A surface that mixes oily side chains with exposed backbone poses a double problem for a binder, which must cover the nonpolar groups while replacing the hydrogen bonds that buried polar groups would otherwise make with water. The site on this target, a DUF3293 domain-containing protein from Pseudomonadota, was such a surface, built from hydrophobic strands and helices bordered by loops.

The target's sequence: MTLKVGLFSSALANLHKTFHVECSVFTTAFNPFSCVVDDDINIARQALLKQDLLEQGLIFIEGIGRHPSGNWPGEPSLLVLGVPLKAAKNLGTRYEQNAVIWNGLDAVPQLMLLR

The starting minibinder, 70 residues long: MAEMTPEERFADWQRRFKEAVAAYRNAPPEEKERRRRILYEVYNEGPDFGWSPDGKEYIGPFLNLASALQ

Predicted starting complex, target first:
Amino acid sequence: MTLKVGLFSSALANLHKTFHVECSVFTTAFNPFSCVVDDDINIARQALLKQDLLEQGLIFIEGIGRHPSGNWPGEPSLLVLGVPLKAAKNLGTRYEQNAVIWNGLDAVPQLMLLR
Amino acid sequence: MAEMTPEERFADWQRRFKEAVAAYRNAPPEEKERRRRILYEVYNEGPDFGWSPDGKEYIGPFLNLASALQ
Repeated sequence: MTLKVGLFSSALANLHKTFHVECSVFTTAFNPFSCVVDDDINIARQALLKQDLLEQGLIFIEGIGRHPSGNWPGEPSLLVLGVPLKAAKNLGTRYEQNAVIWNGLDAVPQLMLLR
Repeated sequence: MAEMTPEERFADWQRRFKEAVAAYRNAPPEEKERRRRILYEVYNEGPDFGWSPDGKEYIGPFLNLASALQ
């Protein structure tokens, strides 16, 4: 399932309906402040993010960010269900991200610049 | 005509994304919505993003490619 910012996603709308949520955030703990770090550091950071979400009782679906050049392994990411906009921005800031993608009731992904 | 390599296309996209972010941030209030639409168009020319339930297909942009914001 592919998402585009500013464009309606029926798949996302159906996912929100299935899980009885009105919003979600697509985010990661990888590469804080856009600095490429060692894989071990990124894996540990993502595990901390997942543990944090589990402790809050939040459901998440694993995804990834990748680019068309093909040489990068991609950036493992999480679609976290039921996170309101303010909480989504706080989550991204806590894990040192420059942006998150927040999805509201209209299922139109929005790029949220944190810095 | 010179063709860009995949790496050159990606670097060109990063540069254009940085410019679009700066244009959006610096835009006067009456231009903010127009600049946001341009920013979204540029972002969508980059890597795809999303999820794969079976884990075999990687989908979605690098969220840290907002790193062009540094």

Nothing was measured experimentally; all structures and binding effects were computational predictions. Each design was made from, and compared with, the best so far, called the incumbent. Mutations were always in the binder.

The first design combined two loop mutations, Ile59Pro and Leu63Glu. Ile59 had rested against target Thr2, while Leu63 had only grazed target Glu75. The pair was a predicted setback, and no reliable binding arrangement emerged. Proline may have restricted the loop, or glutamate may have repelled Glu75, but their effects could not be separated.

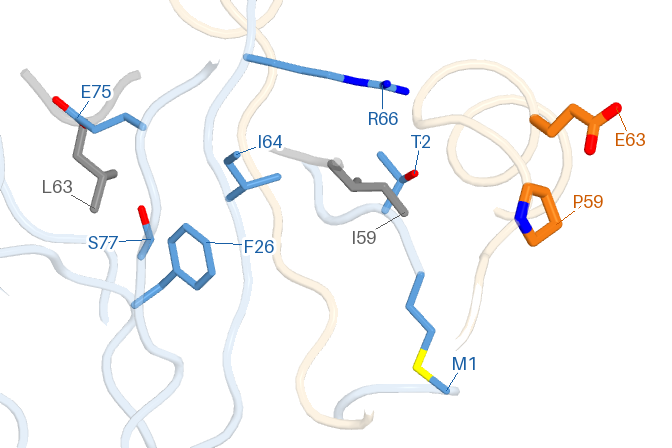
Ile59Pro and Leu63Glu are overlaid on the incumbent's pose near target Thr2 and Glu75, with old side chains gray, new ones orange and target residues blue. Dashes in these pictures mark polar contacts in a single prediction; the text goes by what most predictions agree on, which may be fewer bonds.

Leu69Ile changed a residue near the binder's end that had touched target Asn98 and Leu113. It was computed to be roughly neutral for binding, and the incumbent stayed. The two isomers may have served similarly here, although the variant could not be placed with confidence.

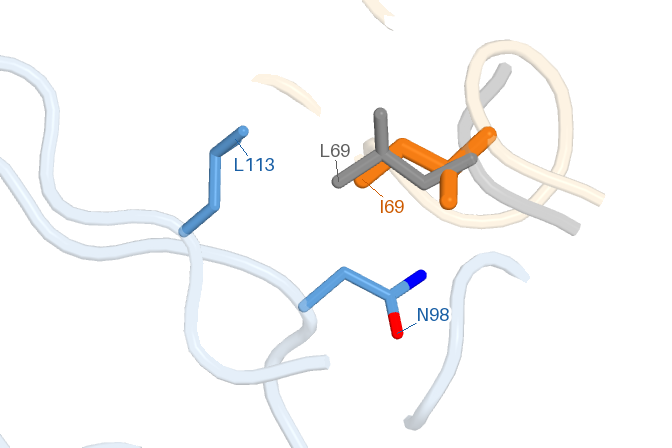
Leu69Ile is shown beside target Asn98 and Leu113.

Asn44Ser shortened a residue in the second helix that had contacted target Lys4 and hydrogen-bonded to the backbone of target Val5. The predicted interaction suffered. Serine's contacts remained uncertain, but its hydroxyl plausibly fell short of the backbone that the amide had reached.

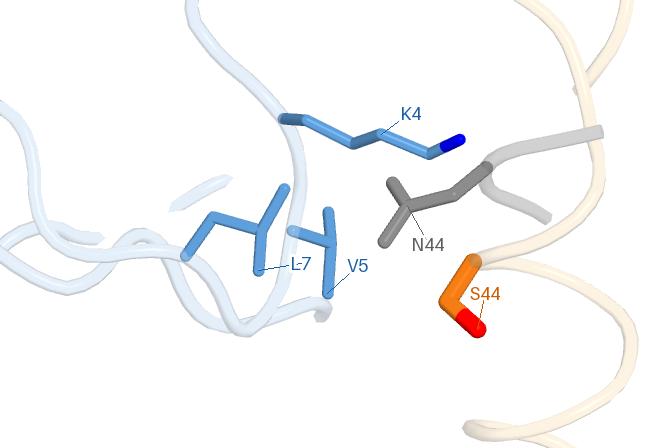
Asn44Ser is shown with target Lys4, Val5 and Leu7.

Asp48Tyr came with Gly60Leu. Asp48 had formed a salt bridge with target Lys4, and Gly60 a backbone-to-backbone hydrogen bond with target Ile64. The modelling made this a setback and gave no dependable structure. Either the lost charge pair or crowding at the former glycine could have been responsible.

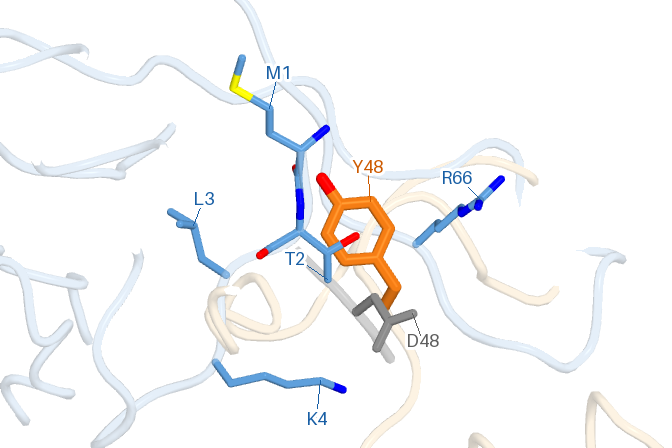
Asp48Tyr is overlaid on the incumbent's pose near target Thr2 and Lys4.

Asn44Phe and Gly60Gln replaced residues that had bonded to the target backbone at Val5 and Ile64, respectively. Together they were predicted to be unfavorable for binding. The new contacts were unresolved; phenylalanine cannot reproduce an amide's hydrogen bonds, which may have mattered, but glutamine could also have contributed.

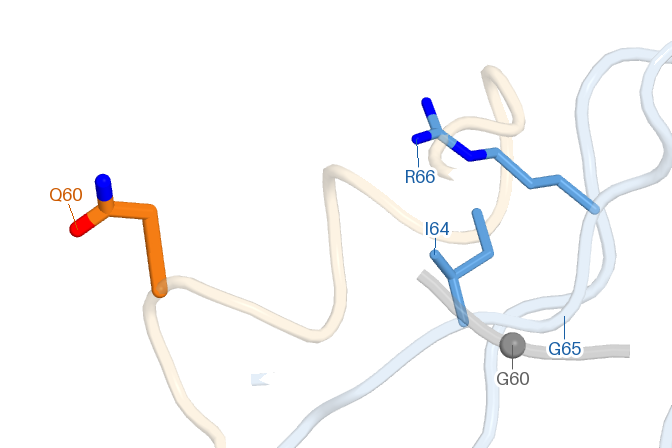
Gly60Gln is overlaid on the incumbent's pose beside target Ile64, Gly65 and Arg66.

Tyr40Lys replaced a ring on the second helix that had lain against target Val5, Gly6, Gln110 and Leu111, hydrogen-bonding to Gln110 and the backbone of Leu111. The modelled interaction suffered, with no trustworthy placement. A flexible, charged chain was probably a poor substitute for a flat surface with a precisely held hydroxyl.

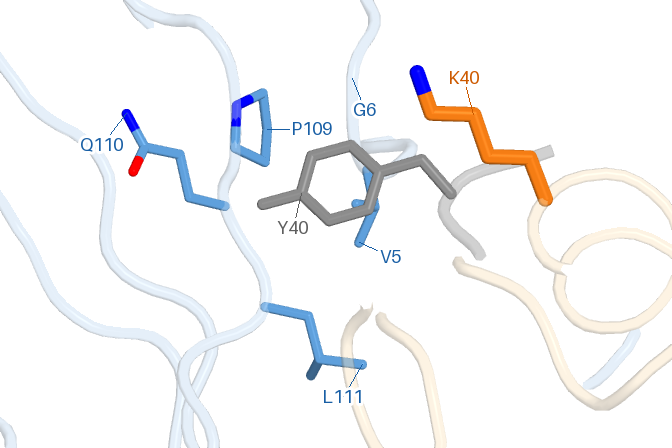
Tyr40Lys is shown among target Val5, Gly6, Gln110 and Leu111.

Tyr58Ile altered a loop residue that had only brushed target Ile64. It was a computed setback and left the binding arrangement unclear. So faint an original contact did not explain the result.

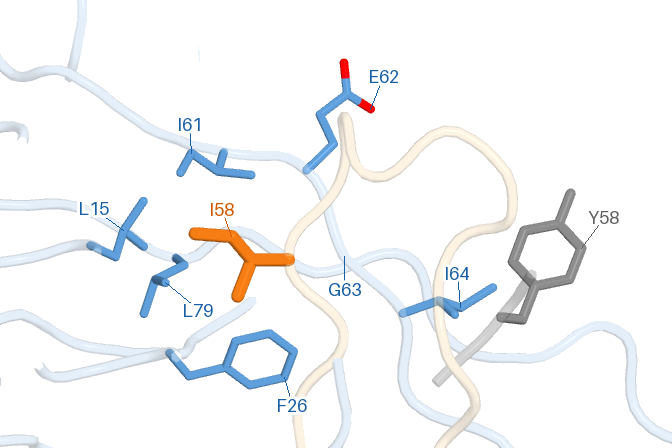
Tyr58Ile is overlaid on the incumbent's pose near target Phe26, Ile61 and Ile64.

Pro61Tyr changed a loop residue with only glancing contact to target Gly65 and Arg66. It was predicted to be unfavorable for binding, and the tyrosine could not be positioned reliably. Because proline restricts backbone rotation, its value may have lain in shaping the loop.

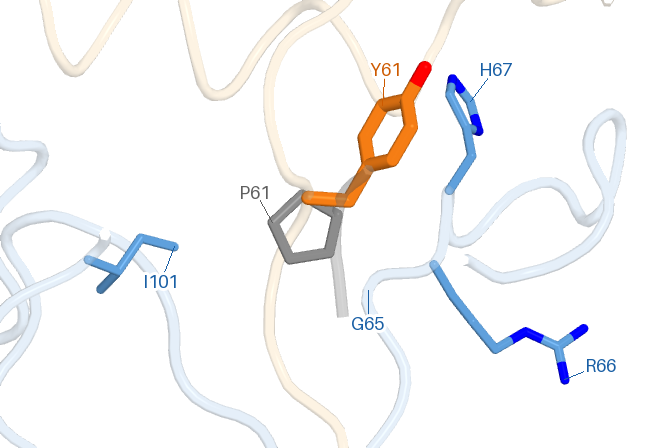
Pro61Tyr is shown with target Gly65, Arg66, His67 and Ile101.

Gly60Ser added a small polar side chain where glycine had offered only its backbone bond to target Ile64. The predicted interaction benefited greatly, and this design became the incumbent. Serine kept that bond, added hydrogen bonds to the target backbone at Ile64 and Glu75, and both touched and bonded to target Ser77. Nearby, binder Pro61 gained contact with target Ile101 and binder Leu63 with target Val100, while binder Trp51 lost target Ile61. The hydroxyl probably satisfied polar groups in a confined space, seating the loop against the hydrophobic strands.

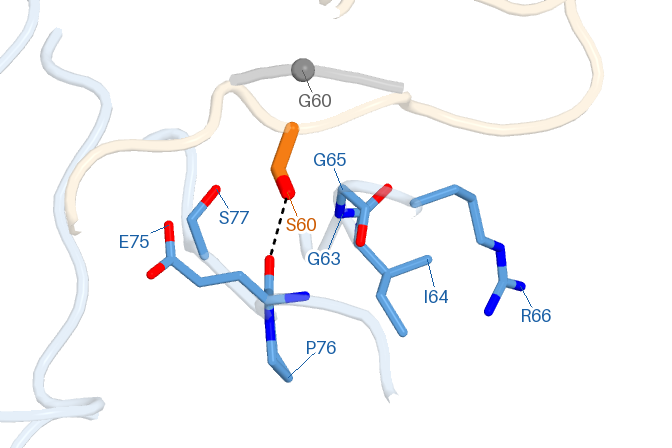
Gly60Ser is shown among target Ile64, Glu75 and Ser77.

With Ser60 carried forward, Glu7Leu was paired with Pro53Leu. Glu7, in the first helix, had touched target Ser69, whereas Pro53 had no consistent target partner. The pair was predicted to be a large setback, without a credible complex. These sparse contacts offered little explanation.

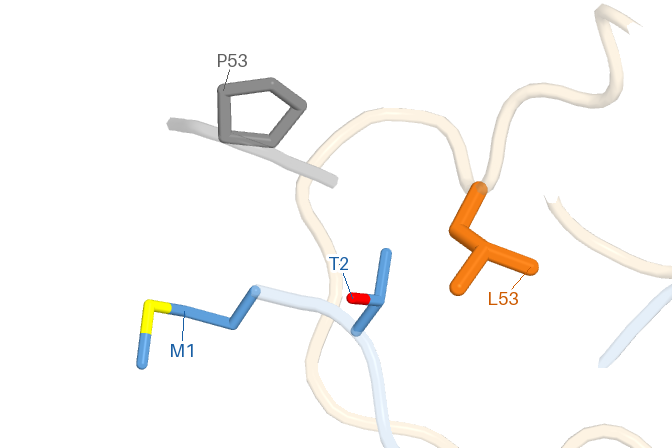
Pro53Leu is overlaid on the incumbent's pose near target Met1 and Thr2.

Asn44Trp accompanied Leu63Ala. Asn44 had bonded to target Lys4 and Val5, and Leu63 by now sat among target Phe26, Thr27, Thr28, Val100 and Ile101. The combination was computed to be strongly unfavorable for binding. No reliable structure showed why, but losing the amide and withdrawing leucine from a largely nonpolar patch were both plausible causes.

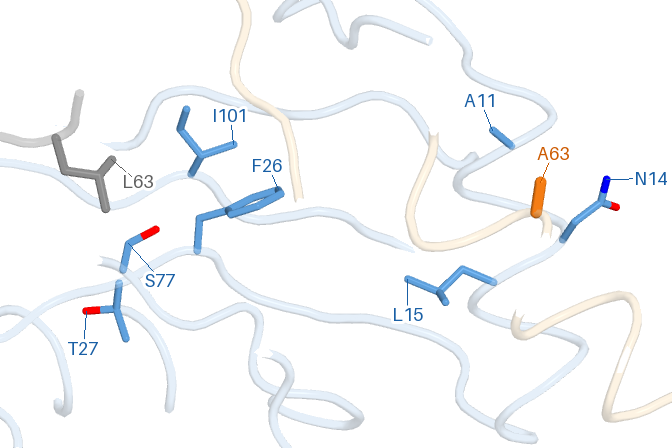
Leu63Ala is overlaid on the incumbent's pose near target Phe26, Thr27 and Ile101.

Tyr43Leu changed a residue on the second helix that had covered target Val5, Ile101 and Leu111. The predicted interaction suffered badly, and its geometry was uncertain. Leucine suits oily neighbors in general, so the likely issue was shape: it lacks the reach and broad face of a ring.

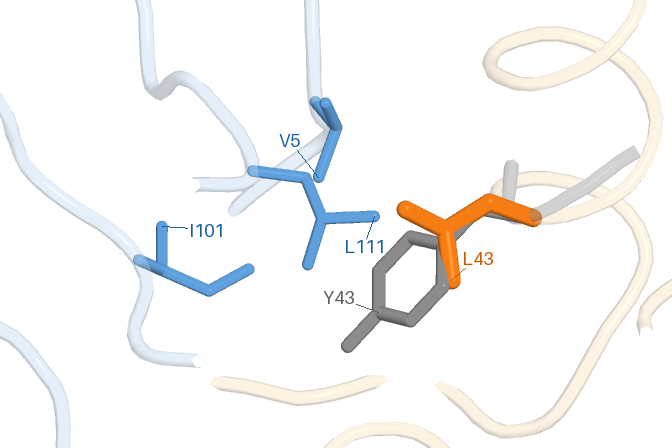
Tyr43Leu is shown against target Val5, Ile101 and Leu111.

Phe49Tyr added a hydroxyl to a loop residue that had paired backbones with target Leu3 and nestled among target Leu3, Phe26 and Ile101. It was a large predicted setback. Although the variant had no convincing placement, the hydroxyl probably lacked either room or a polar partner among those side chains.

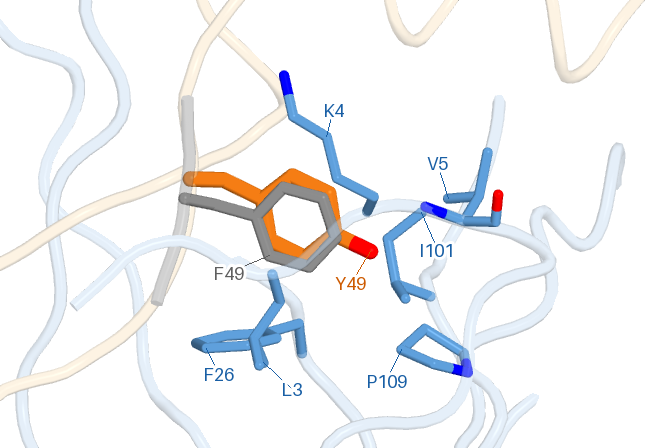
Phe49Tyr is shown with target Leu3, Phe26 and Ile101.

Phe62Tyr made the same chemical change to a ring that had leaned on target His67 and Glu75. It was modelled as strongly unfavorable for binding, with no settled arrangement. The contacts did not account for this, since both neighbors can hydrogen-bond to a hydroxyl.

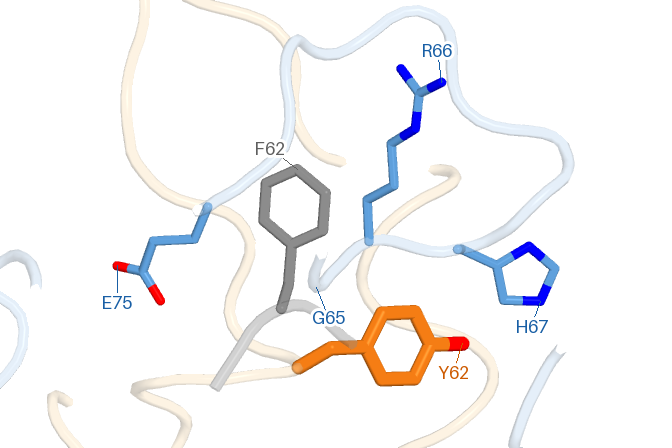
Phe62Tyr is shown beside target His67 and Glu75.

Tyr43Ala and Asn64Phe came together. Tyr43 had spanned target Val5, Ile101 and Leu111, while loop residue Asn64 had hydrogen-bonded to target Glu75, Gln97 and the Phe30 backbone. The computed interaction suffered. The binder shifted, leaving Ala43 just brushing target Val5 and Phe64 against target Arg66. Binder Ser60 lost its packing with target Ser77, and binder Leu63 lost target Phe26 and Thr27. Removing the ring, the polar network or both probably unseated the loop.

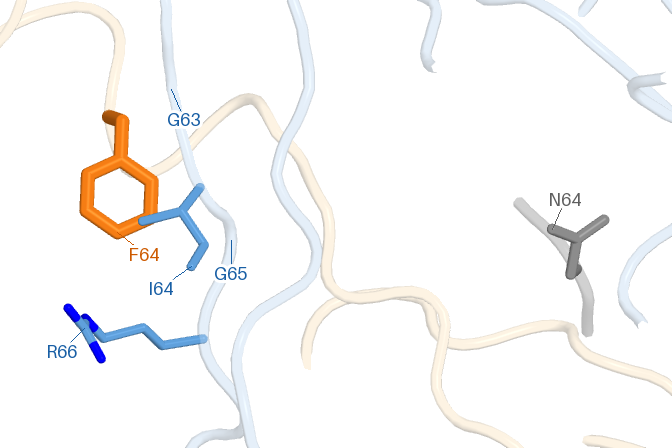
Asn64Phe is shown near target Gly65 and Arg66, with the old binder overlaid on the new pose.

Ser60Ile was joined by Phe62Leu. Ser60 had bonded to target Ile64, Glu75 and Ser77, and Phe62 had touched target His67 and Glu75. The predictions made this a major setback and yielded no dependable contacts. Losing the hydroxyl was a plausible cause, though losing the ring may also have counted.

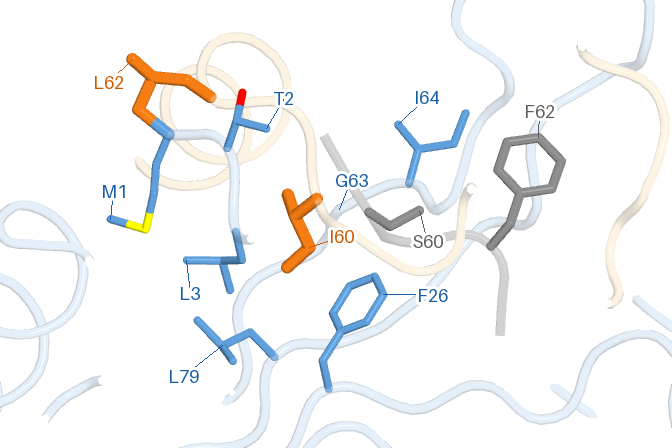
Ser60Ile and Phe62Leu are shown with target Phe26, Gly63 and Ile64.

Glu7Val and Arg25His both altered the first helix, where Glu7 had met target Ser69 and Arg25 had bonded to the backbone of target Arg115. They were predicted to be strongly unfavorable for binding, and the complex was poorly defined. Histidine may have been too short to keep the bond, or valine, a weak helix former, may have disturbed the fold.

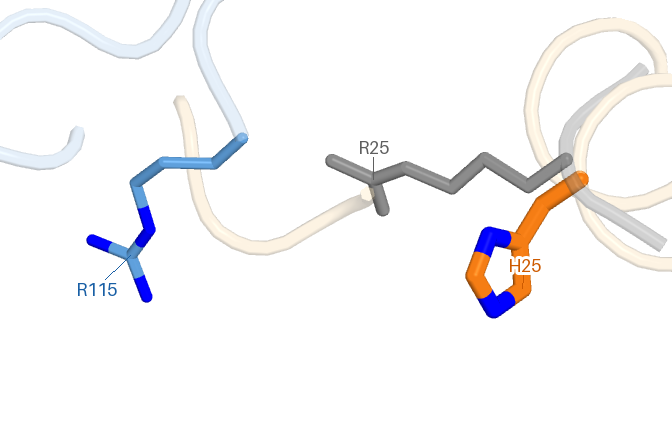
Arg25His is overlaid on the incumbent's pose beside target Arg115.

Tyr58Phe and Phe62Trp exchanged two aromatic loop residues. Tyr58 had rested on target Ile61 and Gly63, and Phe62 on target His67 and Glu75. The predicted interaction benefited, and both mutations entered the new incumbent. Phe58 lay among target Phe26, Ile61 and Leu79 and paired backbones with target Ile64, while Trp62 kept the old partners and added target Gly74. Shedding a hydroxyl may have suited the oily cluster, and the larger ring may have covered more of the target's loop, but neither mutation was tested alone.

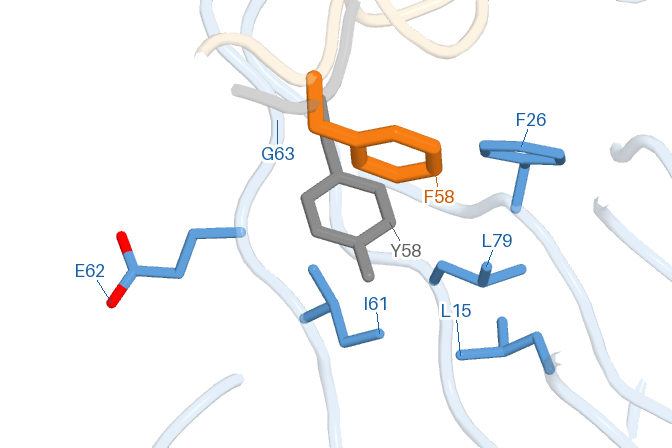
Tyr58Phe is shown among target Phe26, Ile61 and Leu79.

Tyr43Leu was then combined with Ala66Gln. Tyr43 had covered target Val5, Ile101 and Leu111, and Ala66 had touched target Asn31. The pair was a large computed setback. Leu43 no longer reached Ile101, while Gln66 bonded to target Gln97 and, through its backbone, target Ser34. Other loop contacts rearranged, with binder Leu63 gaining target Arg66 and His67 and binder Ser60 losing a bond to target Gly63. Given how Tyr43Leu had fared alone, the missing ring probably outweighed the new contacts.

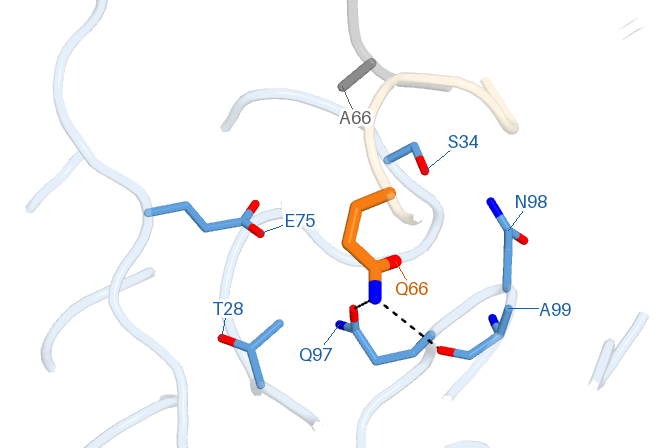
Ala66Gln is shown near target Ser34 and Gln97, with the old binder overlaid on the new pose.

The best design overall carried Gly60Ser, Tyr58Phe and Phe62Trp. It was predicted to be far better than the start, and its interface was modelled with confidence.

Its sequence: MAEMTPEERFADWQRRFKEAVAAYRNAPPEEKERRRRILYEVYNEGPDFGWSPDGKEFISPWLNLASALQ

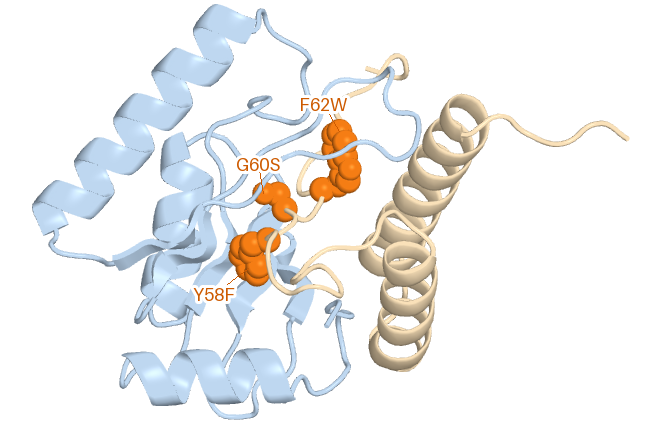
The final complex is shown with the target pale blue, the binder pale orange and the side chains that differ from the start as orange spheres.

The predictions favored a binder that covered the target's hydrophobic surface with closely matched shapes: Tyr40 and Tyr43 over target Val5 and Leu111, and Phe49, Pro61 and Leu63 around target Phe26 and Ile101. Binder Phe58 and Trp62 were favored as a pair. Among the binder's polar positions, the clearest preference was for a small hydroxyl at 60, beside target Ser77, followed by an amide at 44 that reached the target backbone. Binder Arg25, Asp48 and Asn64 also appeared worth keeping, though each was changed only alongside another residue.

The predictions argued against replacing the binder's rings at 40, 43 or 58 with nonaromatic chains, putting tyrosine at 49, 61 or 62, and, less certainly, placing bulky side chains at 60. They favored nonpolar surfaces of the proper shape, with polar groups placed where the target offered them a partner.